Scientist: How does a nanobody grip a helical surface where oily side chains lie among charged and polar ones? It has to cover the former without leaving the latter stripped of water and unpartnered. The target is ER membrane protein complex subunit 2 from Rotaria sp. Silwood1, possibly just one domain of it.

The target sequence is: MQSTIEKLREYCETDYRSLHEVIKLWTNVLSKCDLSILGDEKWSVLEQVFKSSLLCSNSYIARECLQQLNKYFSKTSPASITLNTMYFEFIGEFDKAKQIISTLLNDNETDDI

The starting nanobody is: QVQLVESGGGLVQAGDSLRLSCAASGRTSHLYSMGWFRQAPGKERERVASIRTSDGSTDYADSVKGRFTISRDNAKRTLYLQMNTLKPEDTAVYYCAAEIVADYYYWGQGTQVTVSS

Computed backbone of the complex, before any changes:
Amino acid sequence: MQSTIEKLREYCETDYRSLHEVIKLWTNVLSKCDLSILGDEKWSVLEQVFKSSLLCSNSYIARECLQQLNKYFSKTSPASITLNTMYFEFIGEFDKAKQIISTLLNDNETDDI
Amino acid sequence: QVQLVESGGGLVQAGDSLRLSCAASGRTSHLYSMGWFRQAPGKERERVASIRTSDGSTDYADSVKGRFTISRDNAKRTLYLQMNTLKPEDTAVYYCAAEIVADYYYWGQGTQVTVSS
């Protein structure tokens, strides 16, 4: 577990070409473990795996990560809106993606003239 | 995108049975689950029953356990809710729902179920 987390930190910081290695670490180790023992780092790990899975076109892993992230973040938080917009664009649900992102835009961005 | 159309609602007497149907169209391969929700006047929409797409496992609200049964026919792309031993408190608009990921659903238009005493 700990050595796997150290590898994930290294991939996130240094080399985006390691996307398939992130997916391997998820499949072989992380998906089989209770991530609650990571404390706050659980959410960073889930976000990293989610983004890597989208870039590798792995919708199954992306959905499993997002399922957990959505239970943690408020639906209206910028983090949740960003992650869900990315997912709905990836799966081709563009109308849903537009609806999600519009909650940020309607609150603030149309006020500046 | 997914479209959901409910049918089978109506007015019945307490103790009667009804079967609700939900026809699904469009791409359903990305759905996490399908289910039934209901909303009584002045109340929040609540989950009644769900079936997980991956393994067919079911879940029920405590208020309907033993009386309601969710099922699906994959060949007809149809979701069912068999409601037995209906009570006046089951009166609500019933919605078919398709869960994409937690907190995000497609919704049908709803079908009214009214149970008179």
């Amino acid at each position: 577990m700990q050595s796997t987390i150290e590898k994930l930190r290294e991939y996130c910081e240094t080399d985006y070409r390691s996307l398939h290695e992130v997916i391997k670490l998820w499949t072989n180790v992380l998906s089989k473990c209770d991530l609650s023992i990571l404390g706050d780092e659980k959410w960073s790990v889930l976000e990293q795996v989610f983004k890597s899975s989208l870039l590798c076109s792995n919708s199954y892993i992306a959905r499993e990560c997002l399922q957990q992230l959505n239970k943690y973040f408020s639906k209206t938080s910028p983090a949740s809106i960003t992650l869900n917009t990315m997912y709905f664009e990836f799966i081709g649900e563009f109308d849903k993606a537009k609806q999600i992102i519009s909650t940020l835009l309607n609150d603030n961005e149309t006020d500046d003239i | 995108q997914v479209q959901l159309v409910e049918s089978g609602g109506g007015l019945v007497q307490a103790g009667d049975s009804l079967r609700l149907s939900c026809a699904a169209s469009g791409r359903t391969s990305h759905l996490y689950s399908m289910g039934w929700f209901r909303q009584a006047p002045g109340k929040e929409r609540e989950r009644v029953a769900s079936i997980r797409t991956s393994d067919g496992s079911t879940d029920y609200a405590d208020s309907v356990k033993g009386r309601f049964t969710i099922s699906r026919d994959n060949a007809k792309r149809t979701l069912y809710l068999q409601m037995n031993t209906l009570k006046p408190e089951d009166t609500a608009v019933y919605y078919c729902a398709a869960e994409i990921v937690a907190d995000y659903y497609y919704w049908g238009q709803g079908t009214q179920v009214t149970v008179s005493s």

Colleague: The structures are computed, and every verdict rests on a prediction of the interface, with no affinity measured. Numbering runs sequentially along each chain, without an antibody scheme. Initially, the binder's CDR1 loop meets target R63, Q67 and I91, while its CDR3 loop reaches from L66 and K75 across F88 to E93 and K96.

Scientist: The first round is Y104F, in CDR3. What happens?

Colleague: It is predicted to bind worse. The tyrosine rests against target K75, N84, F88 and I100, but with phenylalanine the binder has no reliable placement. Only a hydroxyl is removed, and the contacts don't show why it matters.

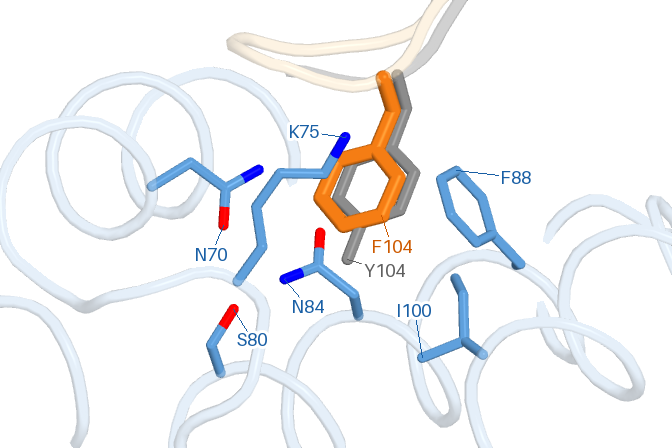
Y104F among target N70, K75, N84, F88 and I100, with the old side chain gray, the new one orange and target residues blue. Each close-up shows one of several predicted models, with close polar atoms joined by dashes; a bond that most other predictions lack is treated as absent in the text.

Scientist: What about V101I, in the same loop?

Colleague: That is predicted to diminish binding. Valine nestles against target L66 and Q67, and isoleucine leaves the docking uncertain. Its extra carbon may be awkward in this version of the interface.

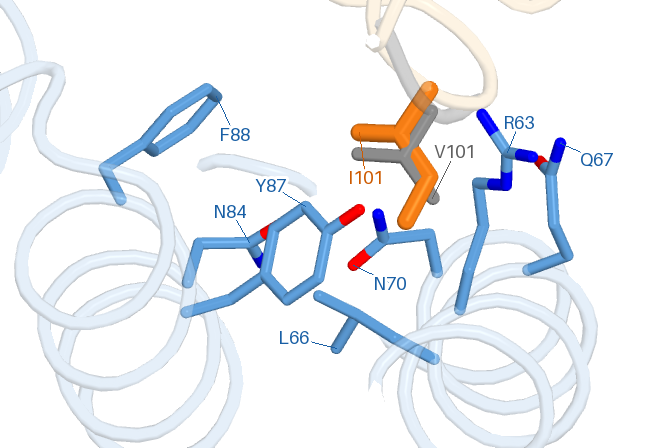
V101I near target L66, Q67, Y87 and F88.

Scientist: And Y106Q, at the end of CDR3?

Colleague: The variant is predicted to bind far more weakly. Tyrosine hydrogen-bonds to target E93 and leans on K96, while glutamine yields no dependable complex. Glutamine can hydrogen-bond too, so the ring's reach and flat surface probably matter.

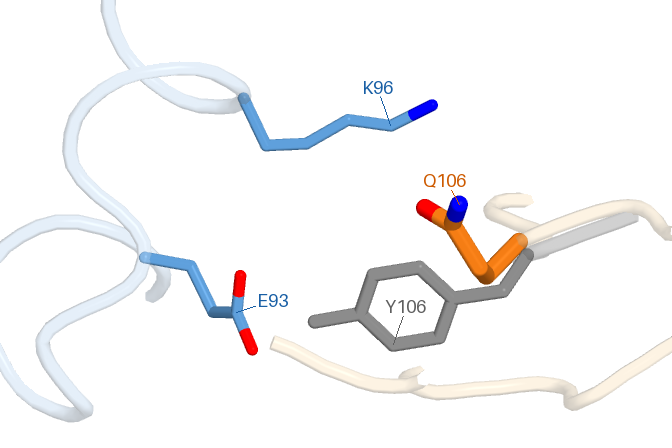
Y106Q beside target E93 and K96.

Scientist: How does S29T in CDR1 fare?

Colleague: It is predicted to be tolerated, with essentially no change. Either side chain only grazes target R63, so the added methyl presumably has little to do. Binder A102 picks up contact with target Q67, but the starting sequence remains the working design.

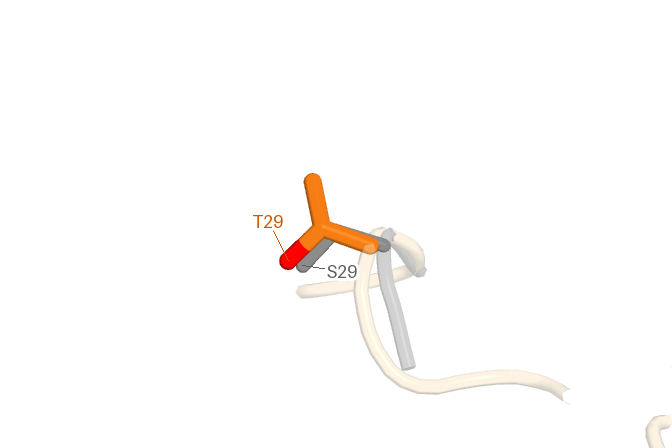
S29T, with no target residue close enough to be drawn.

Scientist: What does Y104W do?

Colleague: It is predicted to be very damaging. Tyrosine's fit among target K75, N84, F88 and I100 gives way to an unresolved binding mode. The double ring may be too bulky for that space.

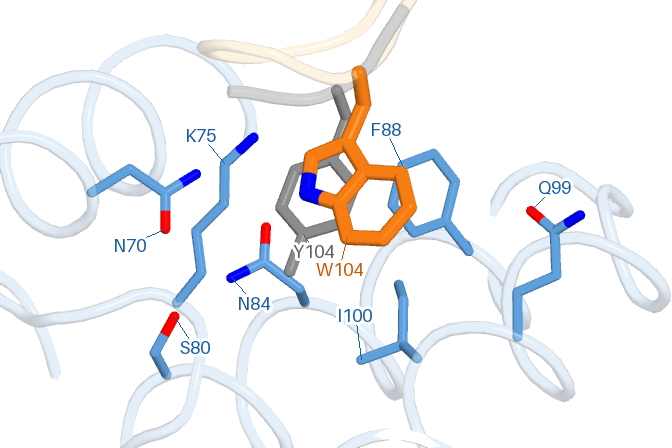
Y104W among target K75, N84, F88, Q99 and I100.

Scientist: And H30I, in CDR1?

Colleague: This is predicted to bind far better, and it becomes the working design. The backbone keeps its hydrogen bond to target R63, while the side chain shifts from target I91 to E93. Binder R27 gains packing and a salt bridge with E93, and binder A102 settles against target Q67. The branched, nonpolar residue may seat the loop so that those opposite charges can pair.

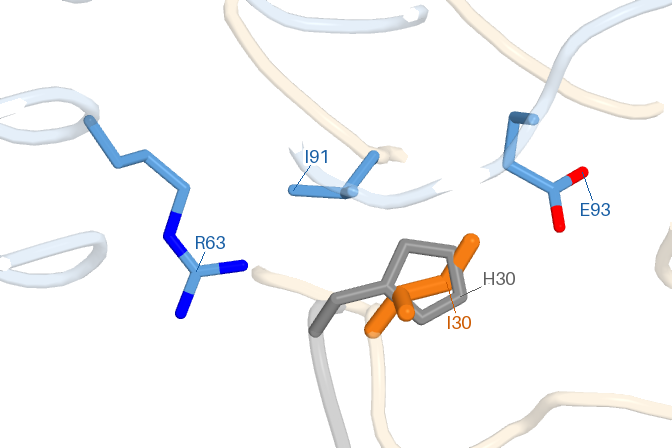
H30I near target R63, I91 and E93.

Scientist: What about I30R at that same position?

Colleague: Predicted binding is far worse. Isoleucine lies against target E93 and bonds through its backbone to R63, whereas arginine produces no trustworthy arrangement. E93 might seem an inviting partner, but target R63 and binder R27 already bring positive charge, and more may be unwelcome.

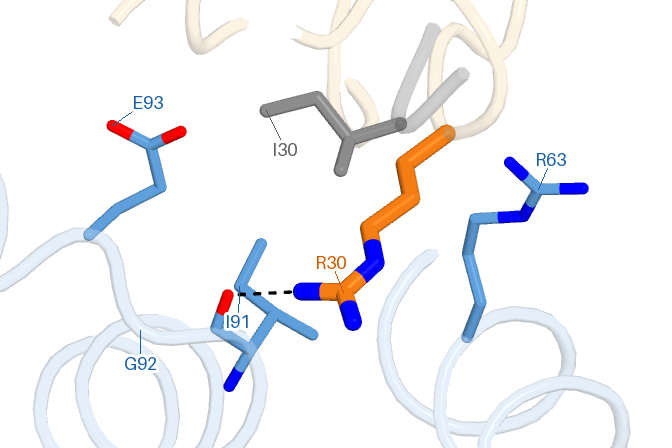
I30R near target R63, I91, G92 and E93.

Scientist: How does Y104F behave with I30 in place?

Colleague: It is again predicted to bind more weakly. This time phenylalanine keeps tyrosine's partners and adds target N70 and I113, while binder Y106 and W107 gain packing against target K96 and D112, respectively. Those additions don't explain the decline, so Y104 stays.

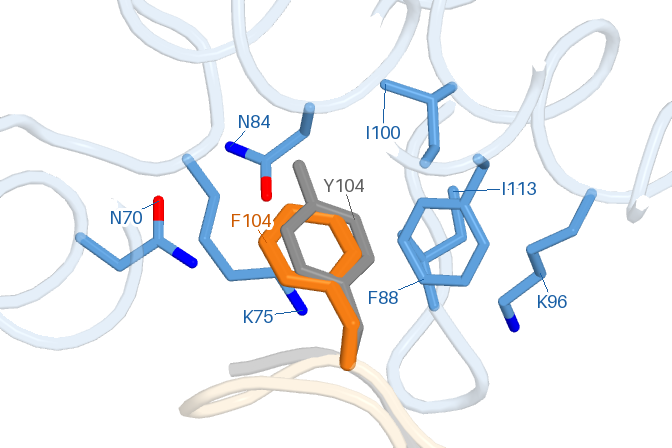
Y104F among target N70, K75, N84, F88, I100 and I113.

Scientist: Suppose V101L and Y104D come together?

Colleague: The pair is predicted to diminish binding sharply. Valine touches target L66, Q67 and F88, and tyrosine also covers F88, but the double mutant cannot be placed with confidence. Burying aspartate's charge could be costly, as could leucine's different branching, and this round cannot separate them.

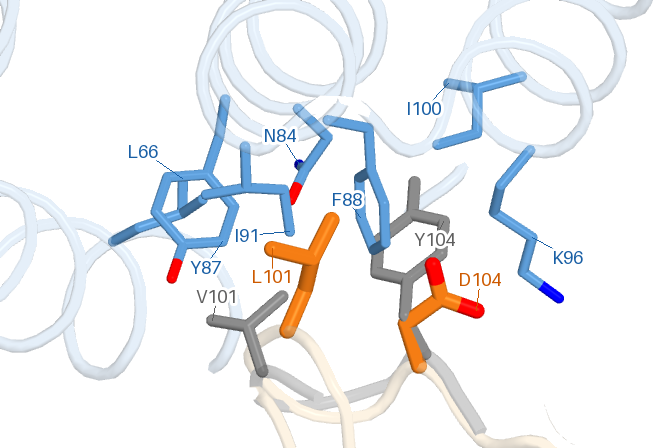
V101L and Y104D laid onto the earlier design's pose, near target L66, N84, F88 and I100.

Scientist: And A102Y with Y104F, both in CDR3?

Colleague: Together they are predicted to boost binding, and both enter the working design. Y102 preserves the backbone hydrogen bonds to target Q67 and N70, and extends its packing from Q67 to N70 and K71. F104 adds target N70, and binder V101 reaches target Y87. Since Y104F alone is unfavorable in the same background, the gain likely comes from laying Y102's ring along the helix, though A102Y is never seen alone.

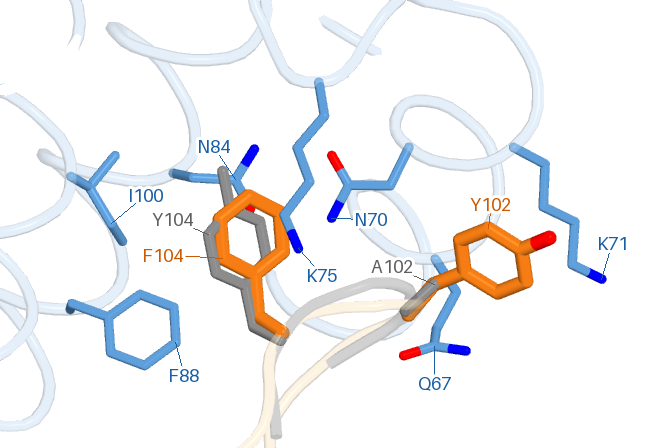
A102Y and Y104F near target Q67, N70, K71, K75 and F88.

Scientist: What comes of V101M?

Colleague: It is predicted to bind much more weakly. Methionine touches the same target residues as valine: R63, L66, Q67, Y87 and F88. However, binder I100 loses its backbone hydrogen bond to target R63, and binder R27 and F104 lose packing against target E93 and N70, respectively. The longer chain may nudge the loops out of position.

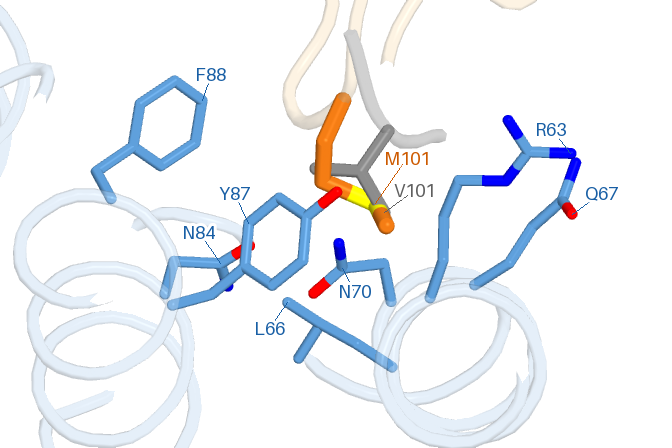
V101M among target R63, L66, Q67, Y87 and F88.

Scientist: How about Y32N, in CDR1?

Colleague: That is predicted to be advantageous, so N32 joins the working design. A ring resting on target R63 and Q67 becomes a small amide that hydrogen-bonds to R63, plausibly a better match for arginine's polar tip. Binder Y105 also gains a backbone-to-backbone hydrogen bond with target I113. In exchange, binder R27 loses packing against target E93, and binder I30 its backbone bond to R63.

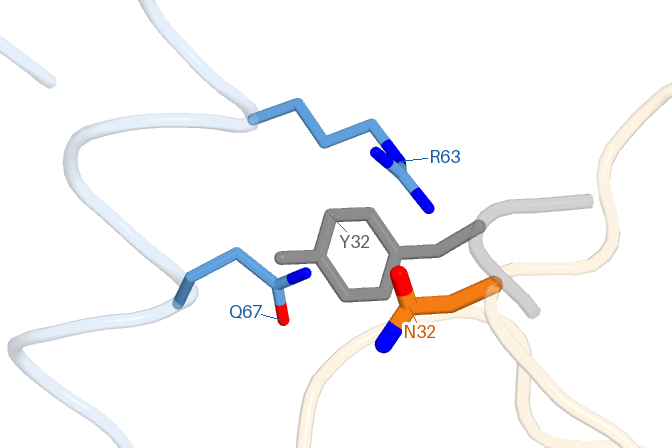
Y32N beside target R63 and Q67.

Scientist: What does V101I do in this setting?

Colleague: Here it is predicted to bind about equally well, and valine is retained. Valine now contacts target L66, Y87 and F88, and isoleucine adds R63 and Q67 without evident benefit. The same mutation is unfavorable in the starting design, so tolerance seems to depend on the surrounding residues.

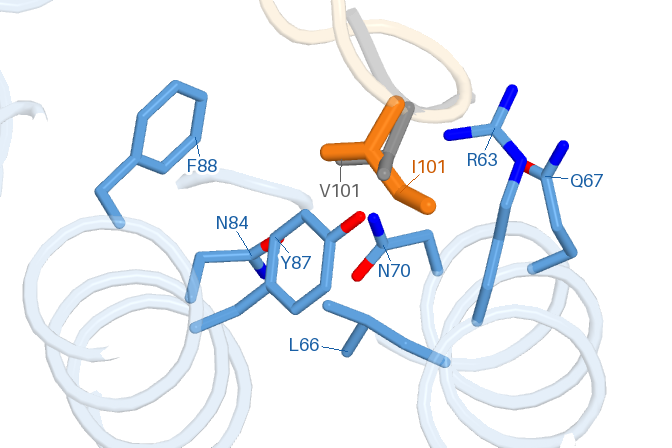
V101I among target R63, L66, Q67, Y87 and F88.

Scientist: And N32Y combined with Y102E?

Colleague: The combination is predicted to bind far worse. Position 32 trades its hydrogen bond to target R63 for packing against R63 and Q67. E102 keeps tyrosine's contacts and adds a hydrogen bond to target Q67. The earlier contacts of binder R27 and I30 return, but binder I100 loses its backbone bond to R63. Undoing Y32N probably contributes, while glutamate's share is unclear.

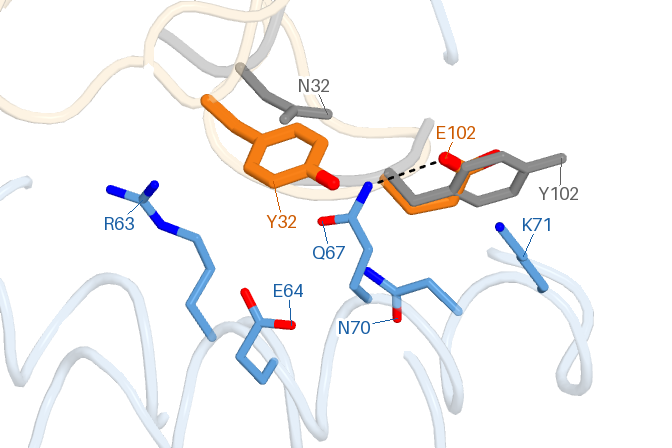
N32Y and Y102E near target R63, E64, Q67, N70 and K71.

Scientist: What about D103L, in the middle of CDR3?

Colleague: It is predicted to be severely damaging. Aspartate's backbone hydrogen-bonds to target K75, and with leucine no convincing complex emerges. Leucine has the same backbone groups, so perhaps a small, negative side chain suits the lysine's neighborhood.

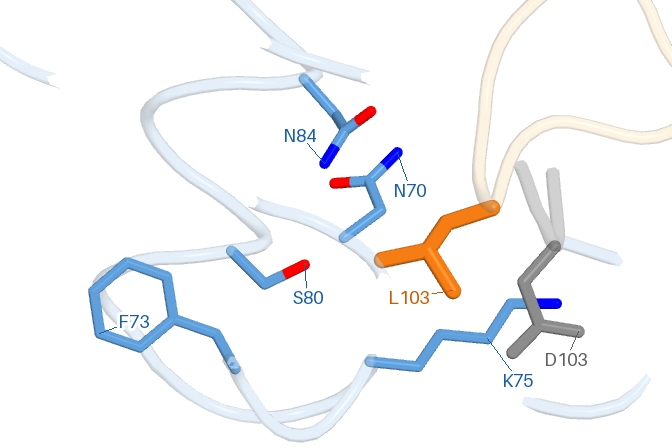
D103L laid onto the earlier design's pose, near target N70, F73 and K75.

Scientist: And D103W?

Colleague: Much weaker binding is predicted here too. Tryptophan lies against target N70 and K75, but the backbone bond to K75 disappears. Binder I100 also loses its bond to target R63, and binder F104 its contact with N70. The large ring appears to make room at its neighbors' expense.

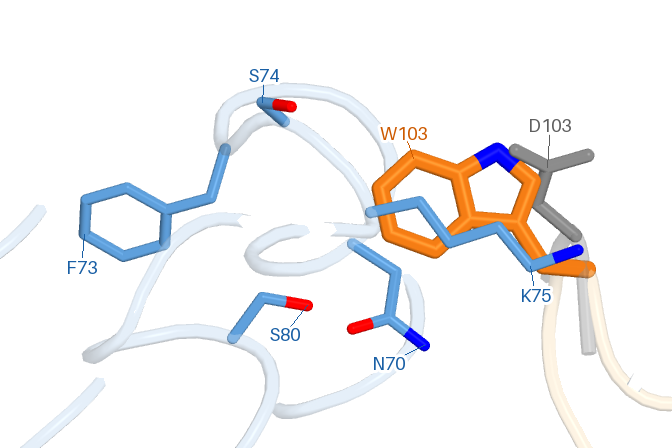
D103W near target N70, F73, S74 and K75.

Scientist: How does V101Y turn out?

Colleague: It is predicted to diminish binding greatly. Valine fits against target L66, Y87 and F88, whereas tyrosine leaves the binder's position in doubt. As with methionine, limited room is a reasonable explanation.

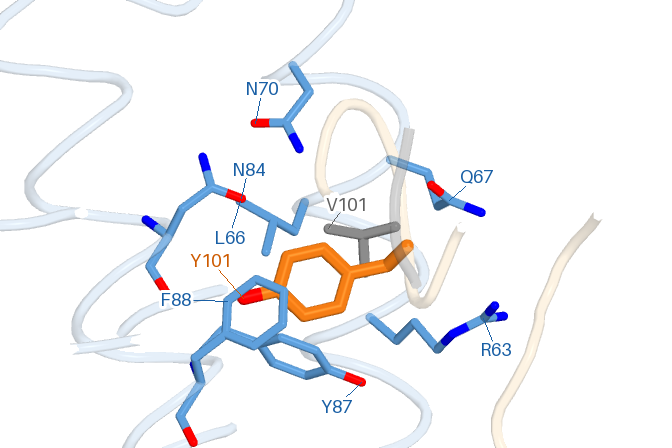
V101Y laid onto the earlier design's pose, among target L66, Y87 and F88.

Scientist: What happens with Y102L plus Y106M?

Colleague: That variant is predicted to bind far more weakly. Y102 lines target Q67, N70 and K71, and Y106 engages E93 and K96, but their replacements give no reliable docking. Both mutations remove a ring and a hydroxyl, and either or both could be responsible.

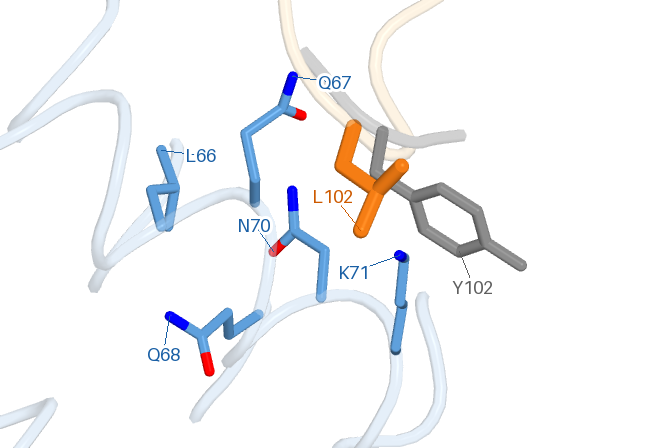
Y102L laid onto the earlier design's pose, near target Q67, N70 and K71.

Scientist: And Y102F with Y105F, also in CDR3?

Colleague: These are predicted to be highly damaging, leaving no well-defined complex. Y102 bonds to target Q67 and N70, and Y105 to target K96 and I113, all through the binder's backbone. Phenylalanine could keep those bonds and the ring packing, so the contacts don't explain the loss or assign it to either mutation.

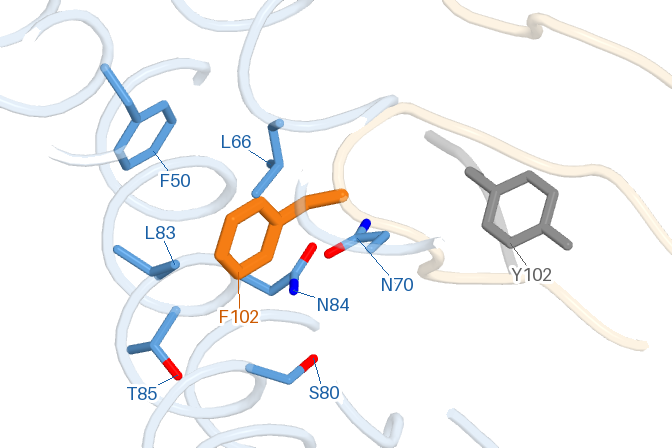
Y102F laid onto the earlier design's pose, with target L66, N70, S80 and N84.

Scientist: Which design comes out best overall?

Colleague: The one carrying H30I, Y32N, A102Y and Y104F. It is predicted to bind far more tightly than the start, with a confidently modelled interface.

Its sequence is: QVQLVESGGGLVQAGDSLRLSCAASGRTSILNSMGWFRQAPGKERERVASIRTSDGSTDYADSVKGRFTISRDNAKRTLYLQMNTLKPEDTAVYYCAAEIVYDFYYWGQGTQVTVSS

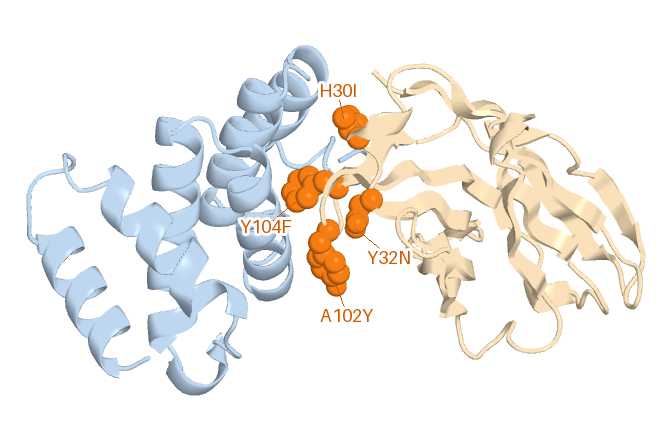
The whole final complex, with the target pale blue, the binder pale orange and the side chains that differ from the start as orange spheres.

Scientist: So what does this target want from a binder?

Colleague: The predictions favor a CDR3 that covers the nonpolar patch while its backbone hydrogen-bonds to target R63, Q67, N70, K75, K96 and I113. Binder I100 and a compact V101 cover target F88, with the valine also meeting L66 and Y87. They favor tyrosine at binder 102 along the helix, aspartate at 103, and tyrosine at 106 against target E93 and K96. Binder 104 suits a single aromatic ring, with tyrosine ahead of phenylalanine when compared directly.

In CDR1, they favor isoleucine at 30, asparagine at 32 facing target R63, and R27 paired with target E93. Framework Q1 adds hydrogen bonds to target E93 and D95, while framework R45 and W107 bond to the target backbone at D111 and D112.

The predictions argue against long or bulky residues at binder 101, leucine or tryptophan at 103, tryptophan at 104, arginine at 30 and glutamine at 106. Even removing tyrosine hydroxyls deserves caution, and extra contacts alone do not ensure better predicted binding.